# Fitting a nanobody to Vibrio adenosine deaminase

How does a binder cover greasy side chains when charged ones lie right beside them? This site on adenosine deaminase from Vibrio mixes valines, leucines and isoleucines with acidic, basic and polar residues. Burying a nonpolar group is usually favorable, but a polar group that loses its water needs a new partner.

Target sequence, possibly a single domain: MKKVISVLFGLALLAGCENNQEPITLSAEKGDVTYLLSVNATNASITIGKNTETLTVKAYDSNEILLEDKDGNALNFKQQPSLSNWLCDLCVNHGLPVTWK

Starting nanobody (VHH) sequence: EVQLVESGGGLVQAGGSLRLSCAASGSISDLSVMRWYRQAPGKQRELVASISSEGYTMYVDSVKGRFTISRDNAENTLYLQMNSLKPEDTAVYYCWDGIFLVPDYDYWGQGTQVTVSS

Backbone model:
Amino acid sequence: MKKVISVLFGLALLAGCENNQEPITLSAEKGDVTYLLSVNATNASITIGKNTETLTVKAYDSNEILLEDKDGNALNFKQQPSLSNWLCDLCVNHGLPVTWK
Amino acid sequence: EVQLVESGGGLVQAGGSLRLSCAASGSISDLSVMRWYRQAPGKQRELVASISSEGYTMYVDSVKGRFTISRDNAENTLYLQMNSLKPEDTAVYYCWDGIFLVPDYDYWGQGTQVTVSS
């Protein structure tokens, strides 16, 4: 009697799910410094002038993005349904712009 | 480069008040947040209050309603008004100037002692 152990995982249908989307790019200005946020469901980075840092994506959906830095500081981005702009209320605690486009 | 020098610490009875000052030499960045931290003997340094260049303030719960952070951008000076002081407020208080996620902009003062006696 021979047991055949078939370890064929069907391909994960997870490939082609929503997590492979092109990143959303948001921008803001404060003084003469440009802020850029690049984010999708799994990856986030923020550029402040010439410095780029990685952020952790805690939540990501059509109108809300919640990010966290390496120290656990949260940034919340919310988009109004009829507007292109995003608002980040928690950004004020870090000297970041509130309005992003 | 920014240099920070704290002053205004001292000995005060519980219930009393002190005003700390932090004089900055050099140009404070418009992108920075200024903060007060404190460190009691044998404890980790902890945040007390912060203020953005636009004047937005934040306080830890233990000091809300008792402490007021402010800044004078023209004089490059940060203040901490401390009222209703308690013995647990005893610590070395440090001034800090930094830019979020910019590790090369991170300046500390040498600290000023605050001692609150019962």

Residues are numbered sequentially along each chain, not by an antibody scheme. The structures and binding effects described here, however plausible, are computed and have not been measured.

At the start, the binder's CDR1 loop sets Leu31 against target Lys30 and Val33, and its own Val33 against target His94. In CDR2, Glu54 forms a salt bridge with target Lys30, while Tyr56 and Met58 rest on the target's helical Val92 and Asn93. In CDR3, Phe100 lies in a partly nonpolar patch, and Leu101 and Val102 meet target Glu53 and Asn51. Each mutant is made from, and compared with, the best design so far, called the incumbent.

## F100Y

Binder Phe100 touches target Asp69, Leu75, His94 and Leu96. Does the F100Y mutant retain, exceed or fall short of the starting design's predicted binding? It exceeds it and becomes the incumbent.

Tyrosine trades the contact with target Leu75 for one with Ile48, keeps the others and hydrogen-bonds to Asp69. Its hydroxyl probably gives the carboxylate a partner while the ring preserves the packing.

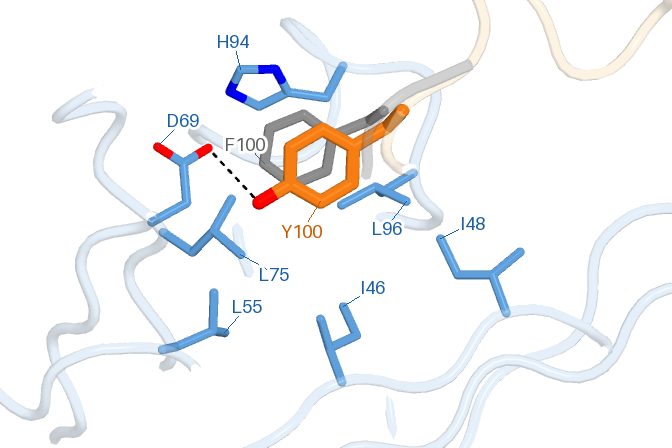
F100Y, with the old side chain gray, the new one orange and target residues, including Ile48, Asp69 and His94, blue. Only one of the repeated predictions is pictured each time, with dashes for its possible hydrogen bonds; the description keeps to bonds found in a majority of the models.

## Y56H

Binder Tyr56 leans on target Val92. How does Y56H alter the way the binder recognizes the target? Predicted recognition is about the same, and the incumbent stays.

Histidine also rests on that valine, suggesting that either ring can supply this contact.

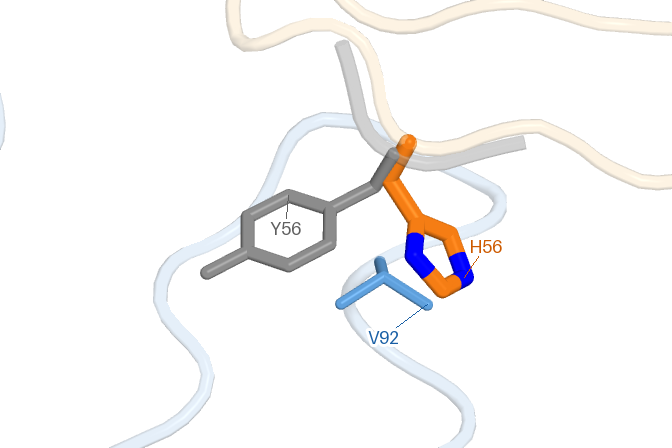
Y56H beside target Val92.

## R35F

Arg35, in CDR1, hydrogen-bonds to target His94 and the backbone of Asn93. In the computational model, does R35F tighten or loosen the complex? It loosens it greatly, so arginine stays.

The mutant cannot be placed reliably on the target. Phenylalanine has none of arginine's hydrogen-bond donors, a plausible handicap beside these polar groups.

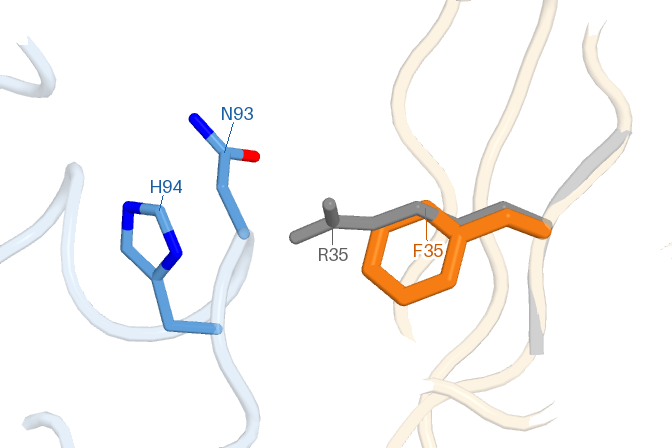
R35F laid onto the earlier design's pose, with target Asn93 and His94.

## L31Y

Binder Leu31 lies against the target's strand residues Lys30 and Val33. Would L31Y tighten or loosen the grip? It is predicted to loosen it, and the substitution is dropped.

No dependable bound arrangement emerges. The long, rigid ring may suit this surface less well than a compact aliphatic group.

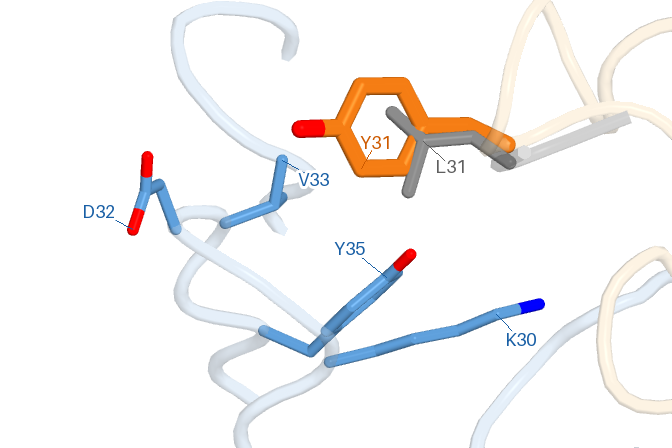
L31Y with target Lys30, Asp32, Val33 and Tyr35.

## R35K

Binder Arg35 offers its guanidinium group to target His94 and the Asn93 backbone. Is predicted binding lower or higher after R35K? Lower, so the incumbent stands.

Lysine keeps the backbone bond and lies against target Asn93, but loses the bond to His94. Binder Val33 gains contact with target Asn93 and Gly95, and binder Ser50 bonds to that asparagine, while binder Tyr100 loses its packing against target Asp69. Positive charge alone seems insufficient, and arginine's reach and spread of donors may matter.

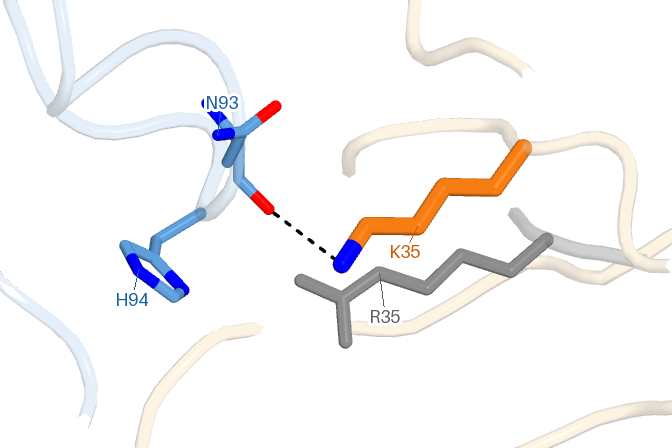
R35K with target Asn93 and His94.

## Y100T

Binder Tyr100 contacts target Ile48, His94 and Leu96 and hydrogen-bonds to Asp69. Could Y100T give the binder a tighter hold? No, the predicted hold is far looser, and tyrosine is kept.

The model gives no trustworthy placement. Threonine has a hydroxyl too, but probably lacks the reach and broad surface that the ring provides.

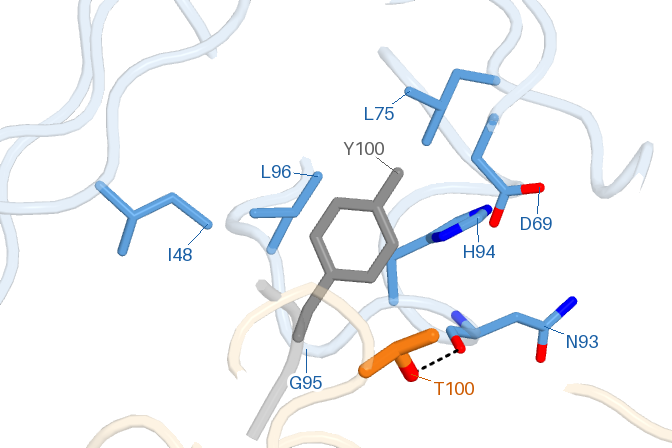
Y100T among target residues including Asp69, His94 and Leu96.

## L31I

L31I moves the branch point of binder Leu31, which touches target Lys30 and Val33. Does this mutant match, exceed or fall short of the incumbent's predicted binding? It exceeds it, and the new incumbent carries F100Y and L31I.

Isoleucine touches the same residues, but CDR3 contacts shift. Binder Tyr100 gains target Leu75, binder Val102 gains target Ile48 and Asn51, and binder Leu101 leaves target Ile48. Branching nearer the backbone may seat the whole nanobody more snugly.

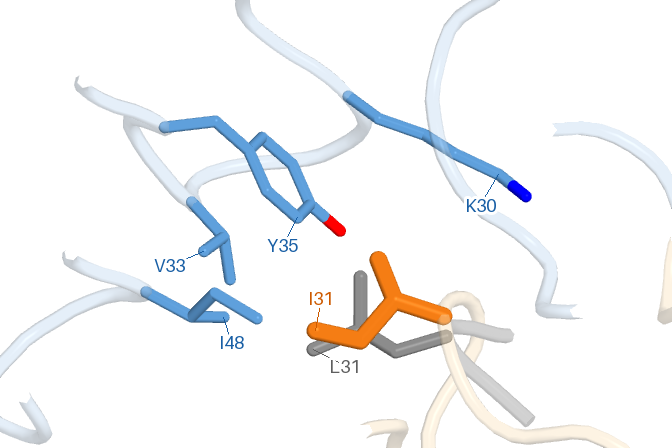
L31I with target Lys30, Val33, Tyr35 and Ile48.

## Y100V

Binder Tyr100 now lies against target Asp69, Leu75, His94 and Leu96, still bonded to the aspartate. How does Y100V alter recognition? In the prediction it worsens, leaving the incumbent in place.

Valine keeps only target His94. Binder Leu101 picks up target Ile46, Ile48 and Leu55, but this apparently cannot repay the loss of the ring and its hydrogen bond.

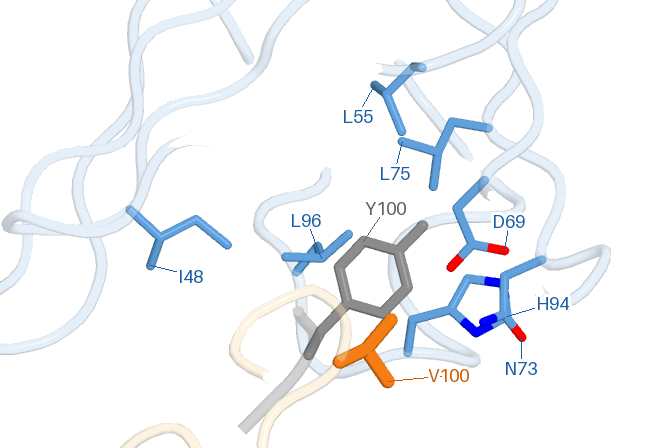
Y100V among target residues including Ile48, Asp69 and His94.

## Y100F

Y100F removes the hydroxyl through which binder Tyr100 bonds to target Asp69. Does it tighten or loosen the modelled complex? It loosens it, and tyrosine remains.

Phenylalanine keeps all the packing partners and adds target Asn73, yet cannot make the hydrogen bond. The hydroxyl thus appears useful with either leucine or isoleucine at binder position 31.

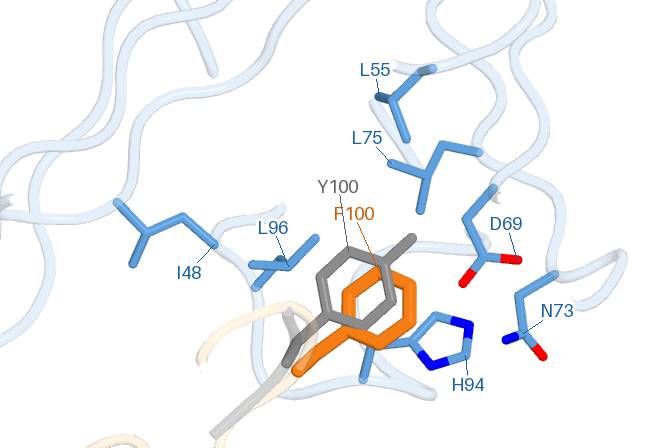
Y100F among target residues including Asp69, Asn73 and Leu75.

## I31M

Binder Ile31 rests on target Lys30 and Val33. Would I31M tighten or loosen the grip? The predicted grip loosens sharply, so isoleucine is retained.

The mutant's position on the target is too uncertain for its contacts to be read. Methionine is nonpolar but longer and more flexible, which suggests that shape matters here as well as greasiness.

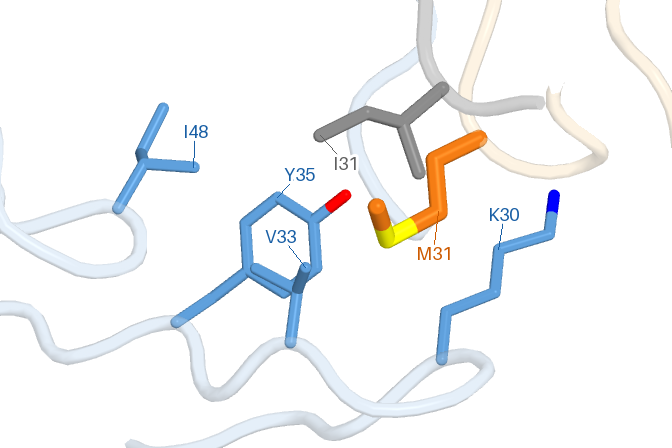
I31M with target Lys30, Val33, Tyr35 and Ile48.

## L101G

Leu101, in CDR3, lies along target Glu53 and Lys70. Is computed binding lower or higher after L101G? Lower, and the incumbent is unchanged.

Glycine only grazes target Ile48, Asn51 and Glu53. Binder Tyr100 swaps target Leu75 for Ile48, which binder Val102 loses, and binder Glu54 adds packing against target Lys30. Removing the side chain probably costs contact surface and lets the loop move more freely.

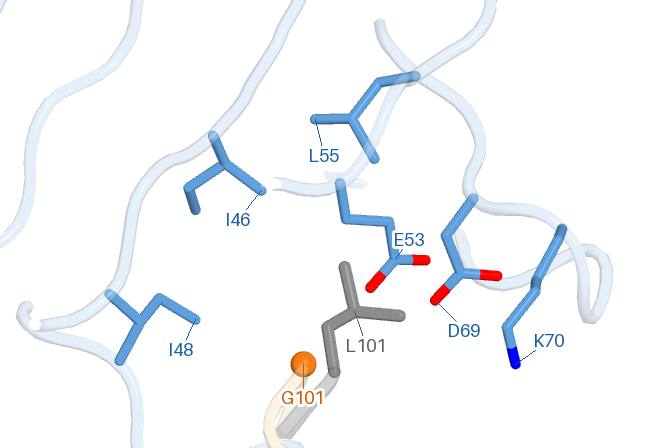
L101G among target residues including Ile48, Glu53 and Lys70.

## R35Y

In this incumbent, binder Arg35 only brushes target Asn93 and His94. Could R35Y give a tighter hold? No, a much looser one is predicted, and arginine stays.

No convincing complex is found. As with phenylalanine, a rigid ring may fit poorly here, though arginine's faint contacts do not explain so large a loss.

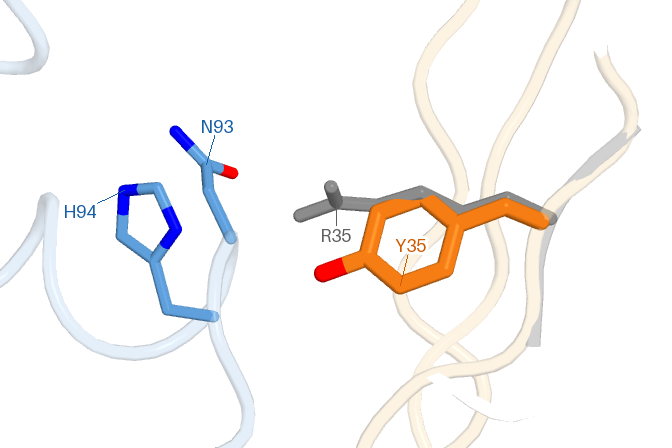
R35Y laid onto the earlier design's pose, with target Asn93 and His94.

## S52T

Ser52, in CDR2, makes only glancing contact with target Val92. Does the S52T mutant retain, exceed or fall short of the incumbent's computed binding? It exceeds it, and S52T joins F100Y and L31I in the incumbent.

Threonine merely skims target Val92 and Gly95, so the contacts offer little explanation. Its extra methyl group might fill a small gap or steady the loop.

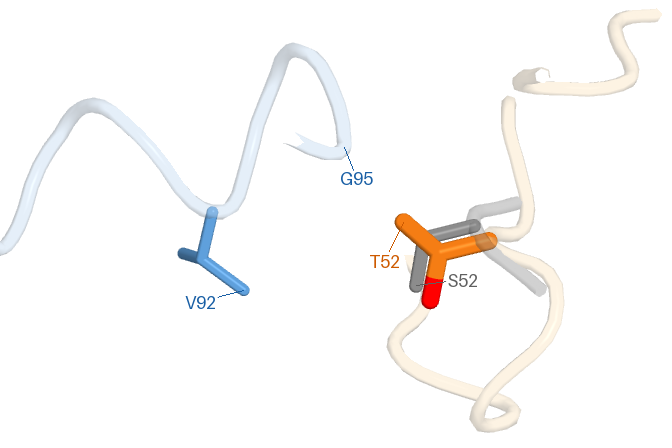
S52T with target Val92 and Gly95.

## Y100L

Binder Tyr100 still bonds to target Asp69 and touches Leu75, His94 and Leu96. How does Y100L alter recognition? Predicted recognition becomes far worse, and the mutant is set aside.

Leucine reaches only target Asn73 and His94. Binder Arg35 gains a bond to the target's Asn93 backbone and binder Leu101 meets target Ile46, while binder Val102 loses target Asn51. Nonpolar bulk seems a poor substitute for a flat ring with a polar tip.

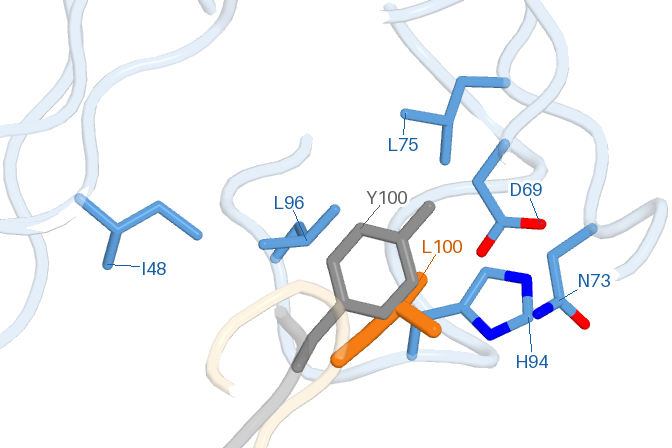
Y100L among target residues including Asp69, Asn73 and His94.

## I31S

Binder Ile31 now covers target Lys30, Val33 and Tyr35. In the model, does I31S tighten or loosen the complex? It loosens it, so the incumbent keeps isoleucine.

Serine still touches target Val33 and forms hydrogen bonds to Tyr35 and the Lys30 backbone. Such bonds largely replace bonds to water, so they may be worth less than the nonpolar packing given up.

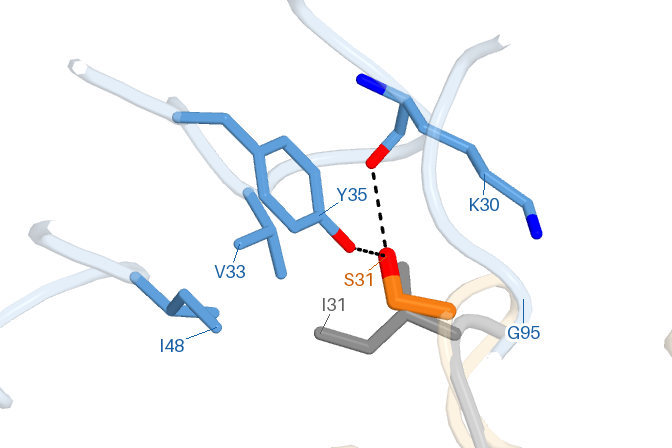
I31S among target residues including Lys30, Val33 and Tyr35.

## S53D

Ser53, in CDR2, scarcely reaches target Lys30. Would S53D tighten or loosen the grip? Likely neither: predicted binding is about the same, and the substitution is not carried forward.

Aspartate forms a salt bridge with target Lys30, but binder Glu54 loses its own. Binder Thr52 settles against target Gly95, while binder Val33 loses target His94. One acid appears to replace the other, for no net gain.

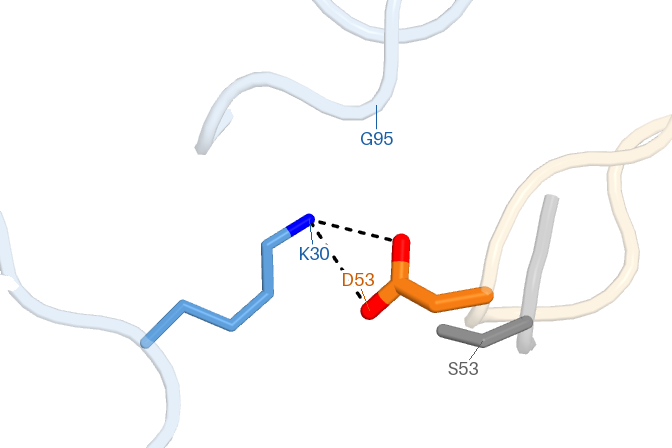
S53D with target Lys30 and Gly95.

## L101F

Binder Leu101 now rests against target Glu53. Is predicted binding lower or higher after L101F? Far lower, and leucine stays.

Phenylalanine spreads across target Ile46, Ile48, Glu53, Leu55 and Asp69, while binder Val102 loses target Ile48. Although it touches more of the target, the ring may crowd its neighbor or shield acidic groups from water without giving them a partner.

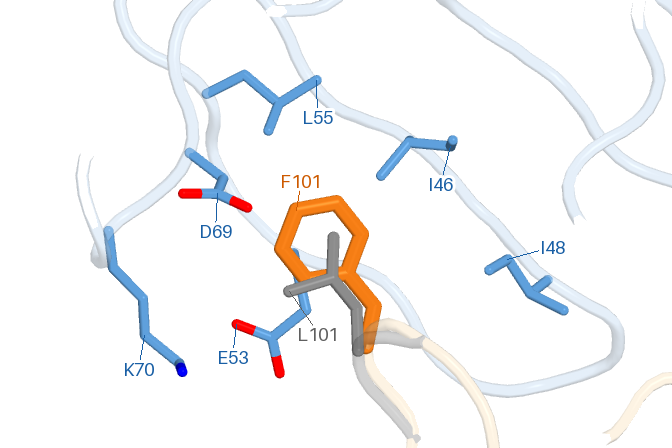
L101F among target residues including Ile48, Glu53 and Asp69.

## The resulting design

The best design carries L31I, S52T and F100Y. It is predicted to bind far better than the starting nanobody, with moderate confidence in the modelled interface.

Final sequence: EVQLVESGGGLVQAGGSLRLSCAASGSISDISVMRWYRQAPGKQRELVASITSEGYTMYVDSVKGRFTISRDNAENTLYLQMNSLKPEDTAVYYCWDGIYLVPDYDYWGQGTQVTVSS

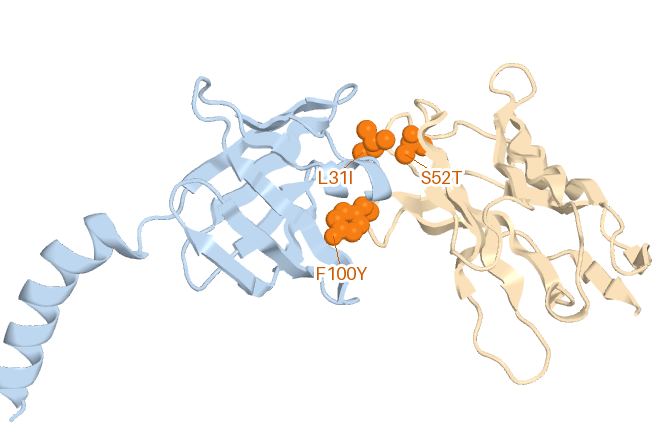
The final complex, with the target pale blue, the binder pale orange and the side chains changed by L31I, S52T and F100Y as orange spheres.

## What this target wants from a binder

The predictions favor tyrosine at binder position 100, with its ring against target Leu75, His94 and Leu96 and its hydroxyl bonded to Asp69. At binder position 31 they favor compact, branched isoleucine over the target's Lys30, Val33 and Tyr35. They also prefer the binder to have arginine at 35, a medium-sized leucine at 101 and, for less clear reasons, threonine at 52.

Around these positions, one acidic partner for target Lys30 appears sufficient, and either tyrosine or histidine serves at binder position 56. Binder Val33, Met58 and Val102 supply further packing, though no alternatives were tried there.

The predictions argue against aromatic rings at binder positions 31, 35 and 101, and against giving up either the ring or the hydroxyl at 100. They likewise disfavor methionine or serine at 31, lysine at 35 and glycine at 101. On this mixed surface, they favor side chains of the fitting shape over those that simply add contacts.